# Editing a nanobody against a Modestobacter NYN domain protein

The target was an NYN domain-containing protein from Modestobacter marinus, possibly one domain of a longer chain, and the binder was a 117-residue nanobody.

Target sequence: PCQDPSGTPLTKNWEVLVDRAGLFVDAGYLLSEGAKLILGTGKRSEIEVKVGALANSLMELVQEESDLPLLRTYWYDGCWSNRLTTEHENVREVPLVKLRLGKMTPSGQKGVDSLIFRDLTTLARERAIATAYLVAGDEDLREAVTMAQDLGVQVTLVTVIPADRLNTSEALVNEADLVVDLEASWLAPHFKLREDAKPAD

Starting nanobody: DVQLVESGGGVVQPGGSLRLSCVASGYPLKYMSMGWYRQAPGKEREKVAHIRNKNNAKYADSAKGRFTISRDESKNTVYLQMNSLRPEDTAAYYCRAFVYAEGTTYWGQGTLVTVSS

Predicted complex (target, then binder):
């Protein structure tokens, strides 16, 4: 001790800290608005989407845009019962995807915005992510965006933009640091009408 | 099924140029994100550039200012123009396609680029 005057560590084994991106997906927004744009109907009962492929495609887009590896993808959706749908089971099996379920009521889903707020702000507060990608259009999320930004996280809003632009809050768009619009060519391969929804001939 | 066939590799002196081509078949480029990767002997494969559409191209730091990725939808082909080549650019270059509808990646077999005096 007296021949080593160090009272402070001079060198530690240096961990390589890699910035990570977080992806936060409001599935209700994405699936309804995507189907509306591509197929002319936002009714999820009328469409078929391979949610695993869609989730992987979003994760690819985020990594392309951010040049960062993902920490995790959160997939938020409503649930009418205590049992998972086949769609929910399929998406949560995708590596790096975490399913979050809010409750469905006759007036719409509840709690999805609160779940997004909680997850985004928790990750921002813990400095677990350097950047966040939010697939959503609800103005109620503006405060979550602001709080993440105040905690040092860049927020990119990923949008489905129909011609009338009524599906995404202008306030939310203006608050985000960046906006990425999902193009029709990107969206189209994911959305198909269900066979049992087609007119009989 | 998507197939990717690269061409245009070869031996070139430092400071030279090469243009790599990747012809995709079986699926239109507009439904895919395309990229170029490379792998030098004993190293991990690394991204060189990618392009989602003609207005969305990105480059690794080692490629910026020297390499240009582009796509030609009518020929279903993606290009990598490589200028001011250096010995450290020596590698096998691979075309990569990400197919949106599948959420999956396809790779070409590669084309060799050697930069030496």
């Amino acid at each position: 001790p007296c021949q080593d005057p160090s009272g402070t560590p001079l060198t530690k084994n240096w961990e390589v800290l890699v910035d990570r991106a977080g992806l936060f997906v409001d599935a209700g927004y994405l699936l309804s608005e995507g189907a509306k744009l591509i197929l002319g109907t936002g009714k999820r009962s009328e469409i078929e989407v391979k949610v695993g492929a869609l989730a992987n495609s979003l994760m690819e887009l985020v990594q392309e845009e951010s040049d960062l590896p993902l920490l995790r993808t959160y997939w938020y959706d409503g649930c009418w019962s205590n049992r998972l749908t086949t769609e929910h089971e399929n998406v949560r099996e995708v590596p790096l995807v975490k399913l979050r379920l809010g409750k469905m009521t006759p007036s719409g889903q509840k709690g999805v915005d609160s779940l997004i707020f909680r997850d985004l702000t928790t990750l921002a507060r813990e400095r677990a992510i350097a950047t966040a990608y939010l697939v959503a259009g609800d103005e109620d999320l503006r405060e979550a965006v602001t709080m993440a930004q105040d905690l040092g996280v860049q927020v990119t809003l990923v949008t489905v933009i129909p011609a009338d632009r009524l599906n995404t809050s202008e306030a939310l768009v203006n608050e985000a640091d960046l906006v990425v619009d999902l193009e029709a060519s990107w969206l189209a391969p994911h959305f198909k009408l269900r066979e049992d929804a087609k007119p009989a001939d | 099924d998507v197939q990717l066939v690269e061409s245009g590799g070869g031996v070139v002196q430092p400071g030279g140029s090469l243009r790599l081509s990747c012809v995709a078949s079986g699926y239109p480029l507009k439904y895919m994100s395309m990229g170029w990767y490379r792998q030098a002997p004993g190293k991990e494969r690394e991204k060189v550039a990618h392009i989602r559409n003609k207005n969305n191209a990105k480059y690794a730091d080692s490629a910026k200012g020297r390499f240009t990725i582009s796509r030609d939808e009518s020929k279903n082909t993606v290009y990598l123009q490589m200028n001011s080549l250096r010995p450290e650019d020596t590698a096998a270059y691979y075309c990569r396609a990400f197919v949106y509808a599948e959420g999956t990646t396809y790779w070409g077999q590669g084309t060799l680029v050697t930069v030496s005096s």

The site was mostly helical. One target helix ran from Ala53 to an acidic patch of Glu60, Glu64 and Glu65, with Asp67 just beyond, while a neighbouring helical segment presented Ser185, Trp186, Pro189 and His190. Numbering is sequential along each chain, with no antibody scheme.

All structures and effects on binding were computed, and none was measured. Each round edited the parent, meaning the best design up to that point.

## Round 1: Tyr31→Glu and Phe98→Tyr

Predicted affinity for the Tyr31→Glu, Phe98→Tyr variant went down. In CDR1, Tyr31 had rested on target Pro189, whereas glutamate found no steady partner. In CDR3, Tyr98 kept the phenylalanine's packing against target Asn56, Ser57 and Glu60 and added hydrogen bonds. Losing the ring over the proline may have outweighed those, but the edits were not separated.

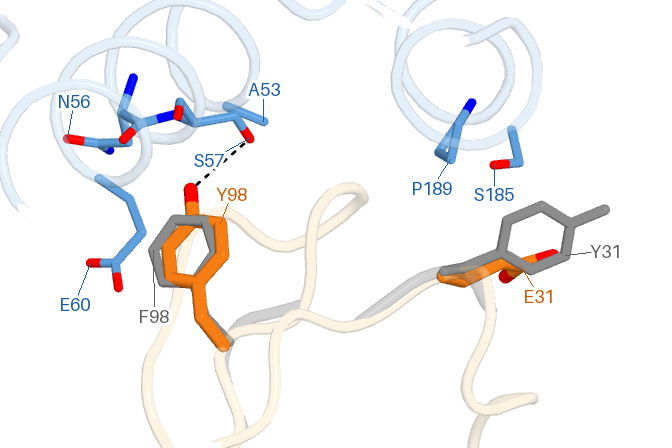
Phe98→Tyr and Tyr31→Glu near target Ser57, Glu60 and Pro189, with old side chains in gray, new ones in orange and target residues in blue. The close-ups each come from a single predicted structure, whose polar contacts are dashed; some don't hold up in repeat predictions, and the text doesn't count them.

## Round 2: Ser33→Pro

With Ser33→Pro, the modelled association seemed to hold, and the parent stayed. This CDR1 serine had hydrogen-bonded to target Glu64, while proline only grazed Glu60. Binder Arg52 also lost its salt bridge to Glu64, but framework Lys47 formed one, which may have compensated.

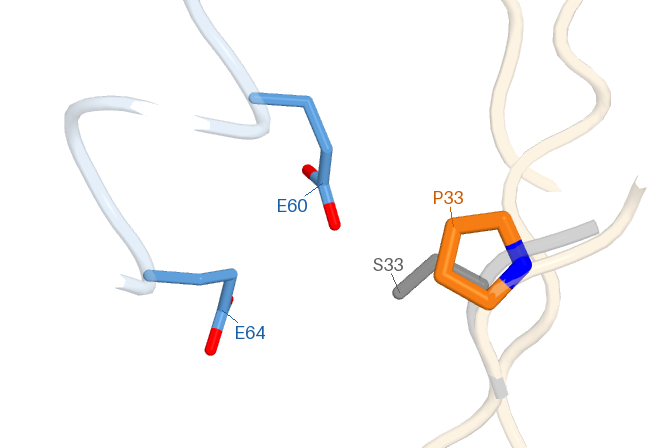
Ser33→Pro beside target Glu60 and Glu64.

## Round 3: Tyr27→Met and Asn56→Tyr

Tyr27→Met and Asn56→Tyr, placed in the parent, shifted predicted binding sharply for the worse. The variant could not be placed reliably on the target. Binder Tyr27 in CDR1 had made no steady contact, and binder Asn56 in CDR2 had only brushed target Glu65, so the contacts did not explain the loss.

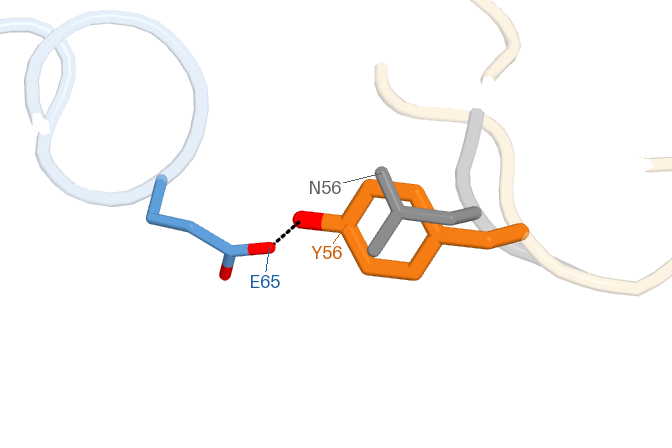
Binder Asn56→Tyr near target Glu65.

## Round 4: Tyr100→His and Ala101→Ile

Predicted affinity for the Tyr100→His, Ala101→Ile variant fell steeply, and no convincing pose emerged. In CDR3, Tyr100 had leaned on target Trp186 while its backbone hydrogen-bonded to Ser57. Ala101 had lightly touched target Ala53, Pro189 and His190. A smaller, more polar ring or a bulky branched neighbour could each have unseated the loop.

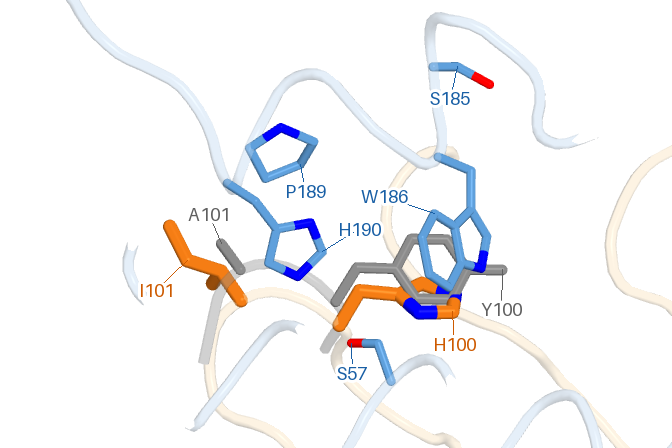
Tyr100→His and Ala101→Ile near target Ser57, Trp186, Pro189 and His190.

## Round 5: Ala101→Gly

With Ala101→Gly, the computed association improved greatly, and this became the parent. Glycine made much the same light contacts as alanine, now also grazing target Lys50, but the backbone of binder Tyr100 gained a hydrogen bond to target His190. Binder Lys47 and Arg96 formed salt bridges with target Glu64 as Ser33 and Arg52 lost their bonds to it. Removing the methyl group probably gave CDR3 the room or backbone freedom to settle better.

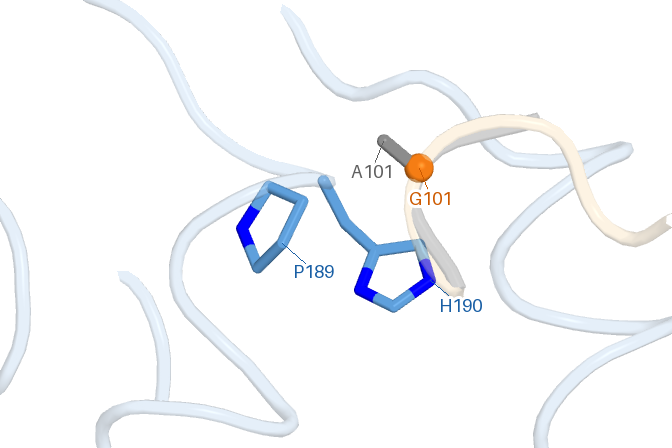
Ala101→Gly beside target Pro189 and His190.

## Round 6: Gly103→Asp

Gly103→Asp pushed predicted binding far below the parent's, leaving no dependable pose. This CDR3 glycine had skimmed target Ala53, Asn56 and Ser57. Aspartate presumably forced both bulk and charge against the helix where there was little space.

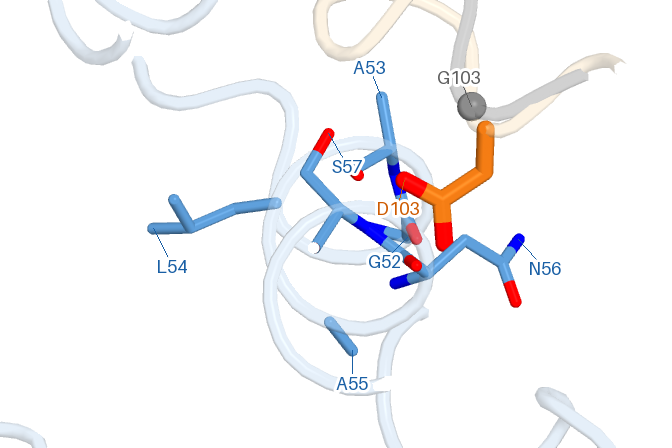
Gly103→Asp, with the variant laid onto the parent's pose, near target Ala53, Asn56 and Ser57.

## Round 7: Met34→Ala and Asn55→Arg

Predicted affinity for the Met34→Ala, Asn55→Arg variant went up, and both edits were carried forward. Neither position, in CDR1 and CDR2 respectively, touched the target steadily before or after. Added positive charge might have suited the acidic site, or the smaller residue 34 might have adjusted the loops, but no contact accounted for the gain.

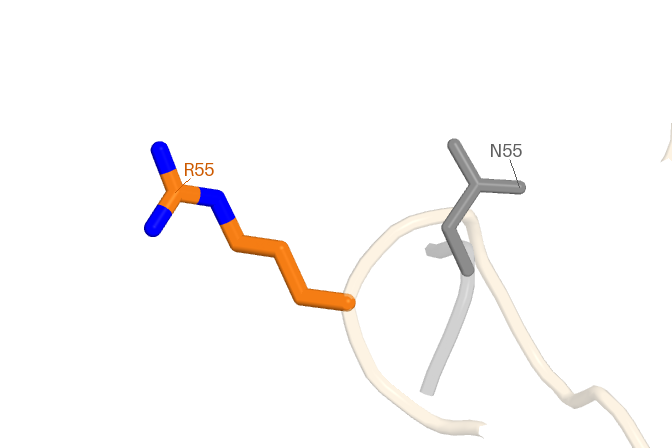
Asn55→Arg, with the old binder laid onto the new pose and no target residue close enough to draw.

## Round 8: Gly103→Ile

With Gly103→Ile, the modelled association deteriorated. Isoleucine grazed only target Asn56, and binder Tyr100 lost its backbone hydrogen bonds to target Ser57 and His190, although Gly101 picked up His190. Binder Lys58 also lost its salt bridge to target Asp67. Since an uncharged side chain hurt too, bulk itself seemed to be a problem here.

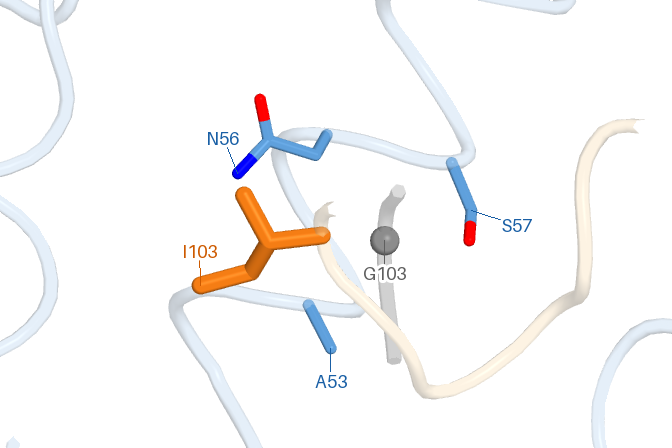
Gly103→Ile beside target Ala53, Asn56 and Ser57.

## Round 9: Arg96→Lys

Arg96→Lys left predicted binding about where it was and was not kept. At the base of CDR3, arginine had bridged target Glu60 and Glu64, whereas lysine paired only with Glu64. Binder Ser33 gained a hydrogen bond to Glu60, which may have covered for the shorter side chain.

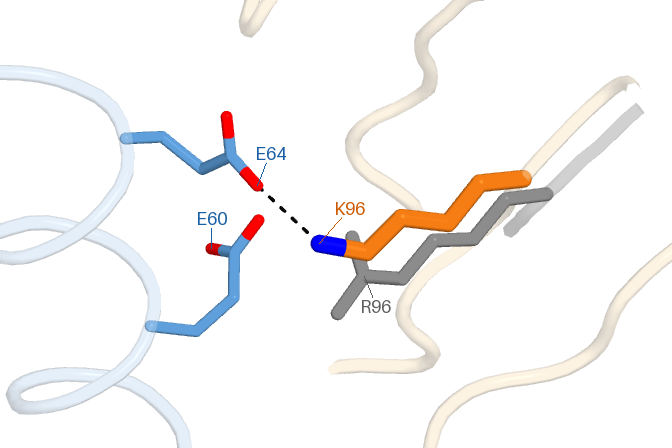
Arg96→Lys with target Glu60 and Glu64.

## Round 10: Ala57→Ile

Predicted affinity for the Ala57→Ile variant stayed about the same, as did the parent. Neither side chain at this CDR2 position made steady contact with the target, so the added hydrophobic bulk apparently had nothing there to cover.

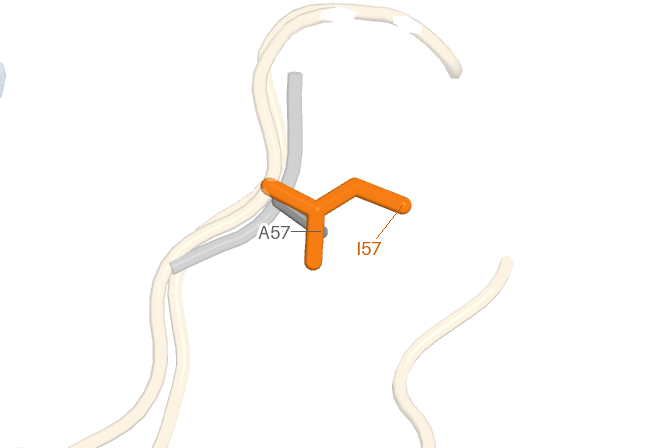
Binder Ala57→Ile, with no target residue close enough to draw.

## Round 11: Lys58→Leu and Gly103→Asn

With Lys58→Leu and Gly103→Asn, the computed association deteriorated badly, and the pose became uncertain. Lys58 in CDR2 had hydrogen-bonded to the backbone of target Glu64 and Glu65 and paired with Asp67, none of which a leucine side chain can do. However, the other substitutions for Gly103 had hurt on their own, so the lysine's share was unclear.

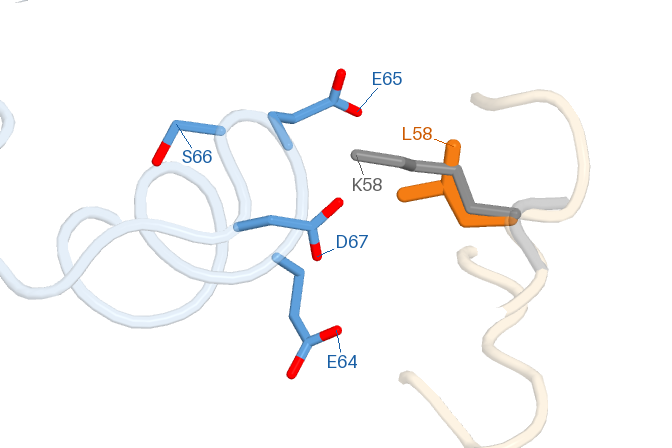
Lys58→Leu, with the variant laid onto the parent's pose, near target Glu64, Glu65 and Asp67.

## Round 12: Tyr31→Met and Tyr100→Asn

Tyr31→Met and Tyr100→Asn shifted predicted binding strongly in the wrong direction. Methionine only brushed target Pro189, where tyrosine had covered both Ser185 and Pro189. Binder Asn100 still lay against target Trp186 and hydrogen-bonded to its backbone and to Ser57 and His190. Meanwhile binder Lys47 and Lys58 lost their salt bridges to target Glu64 and Asp67. New polar contacts apparently could not make up for the missing rings and charge pairs.

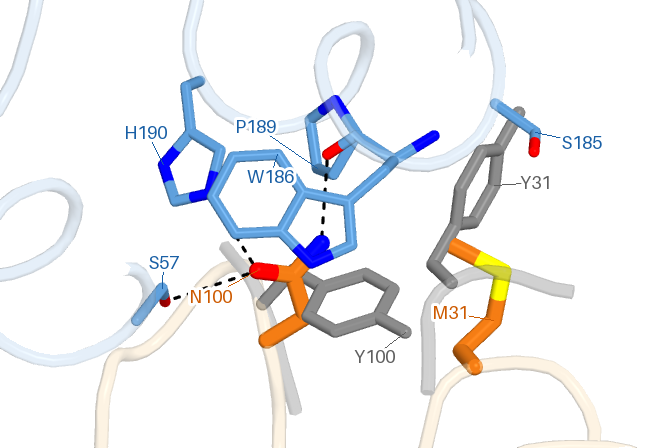
Tyr100→Asn and Tyr31→Met near target Ser57, Ser185, Trp186, Pro189 and His190.

## Round 13: Thr104→Leu

Predicted affinity for the Thr104→Leu variant was essentially unchanged, and the parent stood. Although next to Gly103 in CDR3, this position had no steady target contact with either side chain, which probably explained its tolerance.

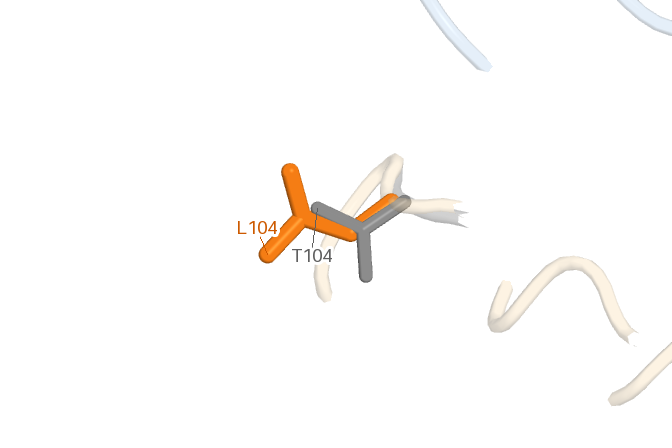
Thr104→Leu, with no target residue close enough to draw.

## Round 14: Tyr31→Asp and Tyr100→Arg

With Tyr31→Asp and Tyr100→Arg, the modelled association weakened severely, and no credible pose remained. The tyrosines had covered target Ser185, Pro189 and Trp186. That largely uncharged patch probably offered little to repay burying charged groups, though either edit could have dominated.

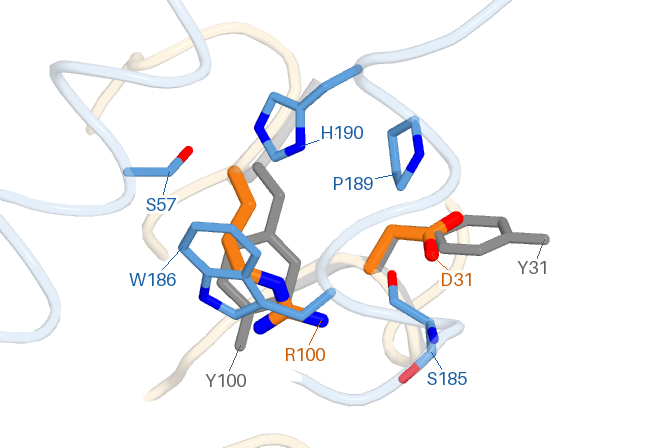
Tyr100→Arg and Tyr31→Asp, with the variant laid onto the parent's pose, near target Ser185, Trp186 and Pro189.

## Round 15: Met32→Gln and Phe98→His

Met32→Gln and Phe98→His made predicted binding much poorer. Histidine hydrogen-bonded to target Ser57 and still packed against Ser57 and Glu60, but lost the phenylalanine's contact with target Asn56. Binder Asn56 also lost a hydrogen bond to target Glu65. Position 32 in CDR1 had no steady contact either way, so the cause could have been thinner packing at 98, a disturbed CDR1, or both.

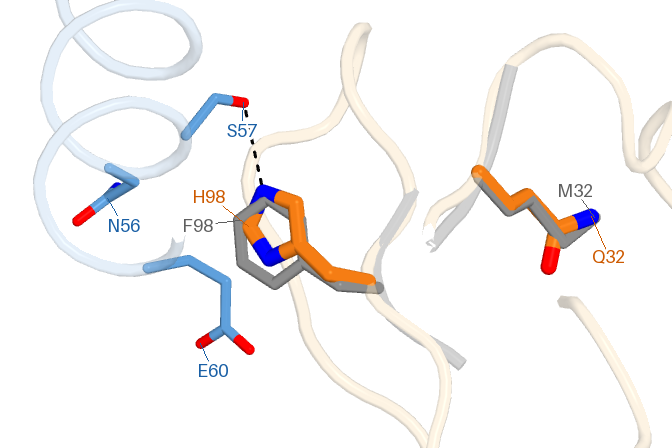
Phe98→His and Met32→Gln, with target Asn56, Ser57 and Glu60.

## Round 16: His50→Tyr, Lys54→Glu, Ala57→Ile and Thr104→Leu

Predicted affinity rose for the variant combining His50→Tyr, Lys54→Glu, Ala57→Ile and Thr104→Leu, and it became the parent. In CDR2, histidine had packed against target Glu64, while the longer tyrosine also reached Glu65 and hydrogen-bonded to it. Binder Asn56 lost its bond to Glu65, but Lys30, Ser33 and Tyr37 gained hydrogen bonds to target Ser185, Glu60 and Glu64, respectively.

The other edited positions made no steady contact, and Ala57→Ile and Thr104→Leu had each been neutral alone. That made Tyr50 the likeliest contributor, although it was never isolated.

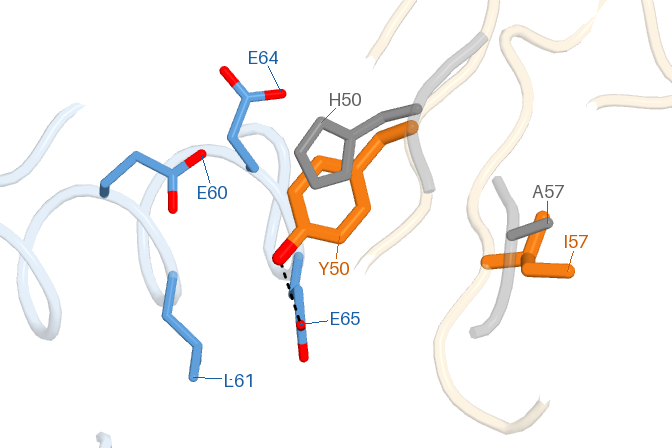
His50→Tyr and Ala57→Ile, with target Glu60, Leu61, Glu64 and Glu65.

## Round 17: Tyr27→Pro, Tyr31→Trp, Asn53→Gly and Gly103→Leu

With Tyr27→Pro, Tyr31→Trp, Asn53→Gly and Gly103→Leu, the computed association deteriorated. Trp31 extended the tyrosine's packing to target Ala188, but Pro27 lost a light touch on Pro189, and Gly53 in CDR2 gave up a hydrogen bond to target Glu183. Leu103 pressed against target Asn56, which binder Phe98 no longer packed against, while Ser33 and Arg96 loosened their hold on target Glu60. This was consistent with crowding at 103, though the blame could not be apportioned.

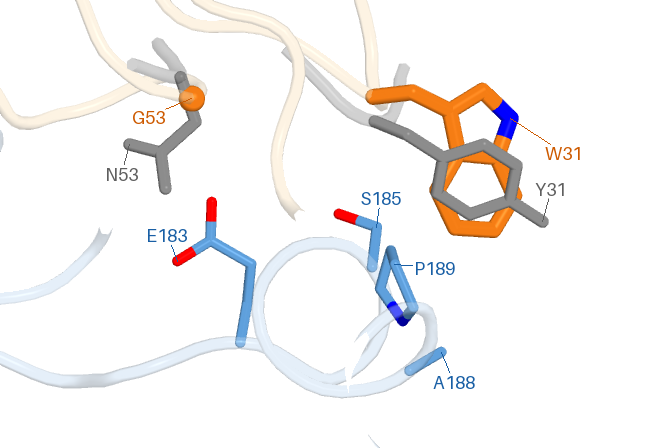
Tyr31→Trp and Asn53→Gly near target Glu183, Ser185, Ala188 and Pro189.

## What the target wanted from a binder

The best design came from round 16 and carried Met34→Ala, His50→Tyr, Lys54→Glu, Asn55→Arg, Ala57→Ile, Ala101→Gly and Thr104→Leu. Its interface was modelled with confidence, and its predicted binding was far better than the start's.

Final nanobody: DVQLVESGGGVVQPGGSLRLSCVASGYPLKYMSAGWYRQAPGKEREKVAYIRNERNIKYADSAKGRFTISRDESKNTVYLQMNSLRPEDTAAYYCRAFVYGEGLTYWGQGTLVTVSS

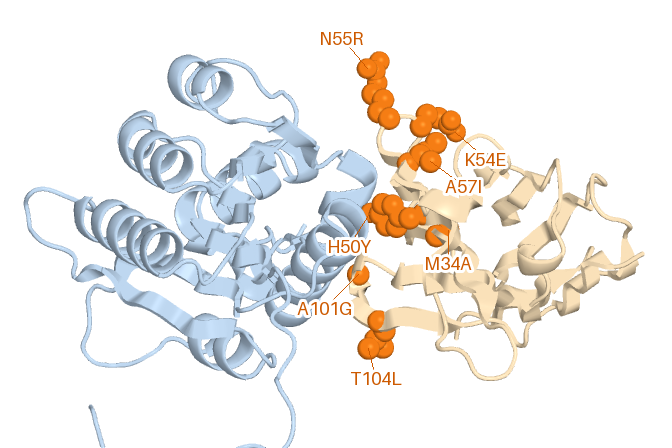
The final complex, with the target in pale blue, the binder in pale orange and side chains that differ from the start as orange spheres.

At the acidic patch, the predictions favored positive charges and hydrogen-bond donors. Binder Arg96 paired with target Glu60 and Glu64, Lys47 with Glu64 and Asp67, and Arg52 with Glu65 and Glu183, while Lys58 held the Glu65 backbone. Binder Ser33, Tyr37, Tyr50 and Asn53 added hydrogen bonds to the glutamates. This network had some slack, tolerating lysine at 96 or proline at 33.

Alongside it, the predictions favored aromatic rings: binder Tyr31 on target Ser185 and Pro189, Phe98 on Asn56, Ser57 and Glu60, and Tyr100 on Trp186 and His190. Every variant that replaced one fared worse, even with new hydrogen bonds, though each carried other edits too.

The clearest single-edit evidence concerned space in CDR3. The predictions favored glycine at binder positions 101 and 103, probably because it let the Tyr100 backbone reach target Ser57 and His190. They argued against added bulk at those positions and, less firmly, against trading the aromatic rings for charged or small polar side chains.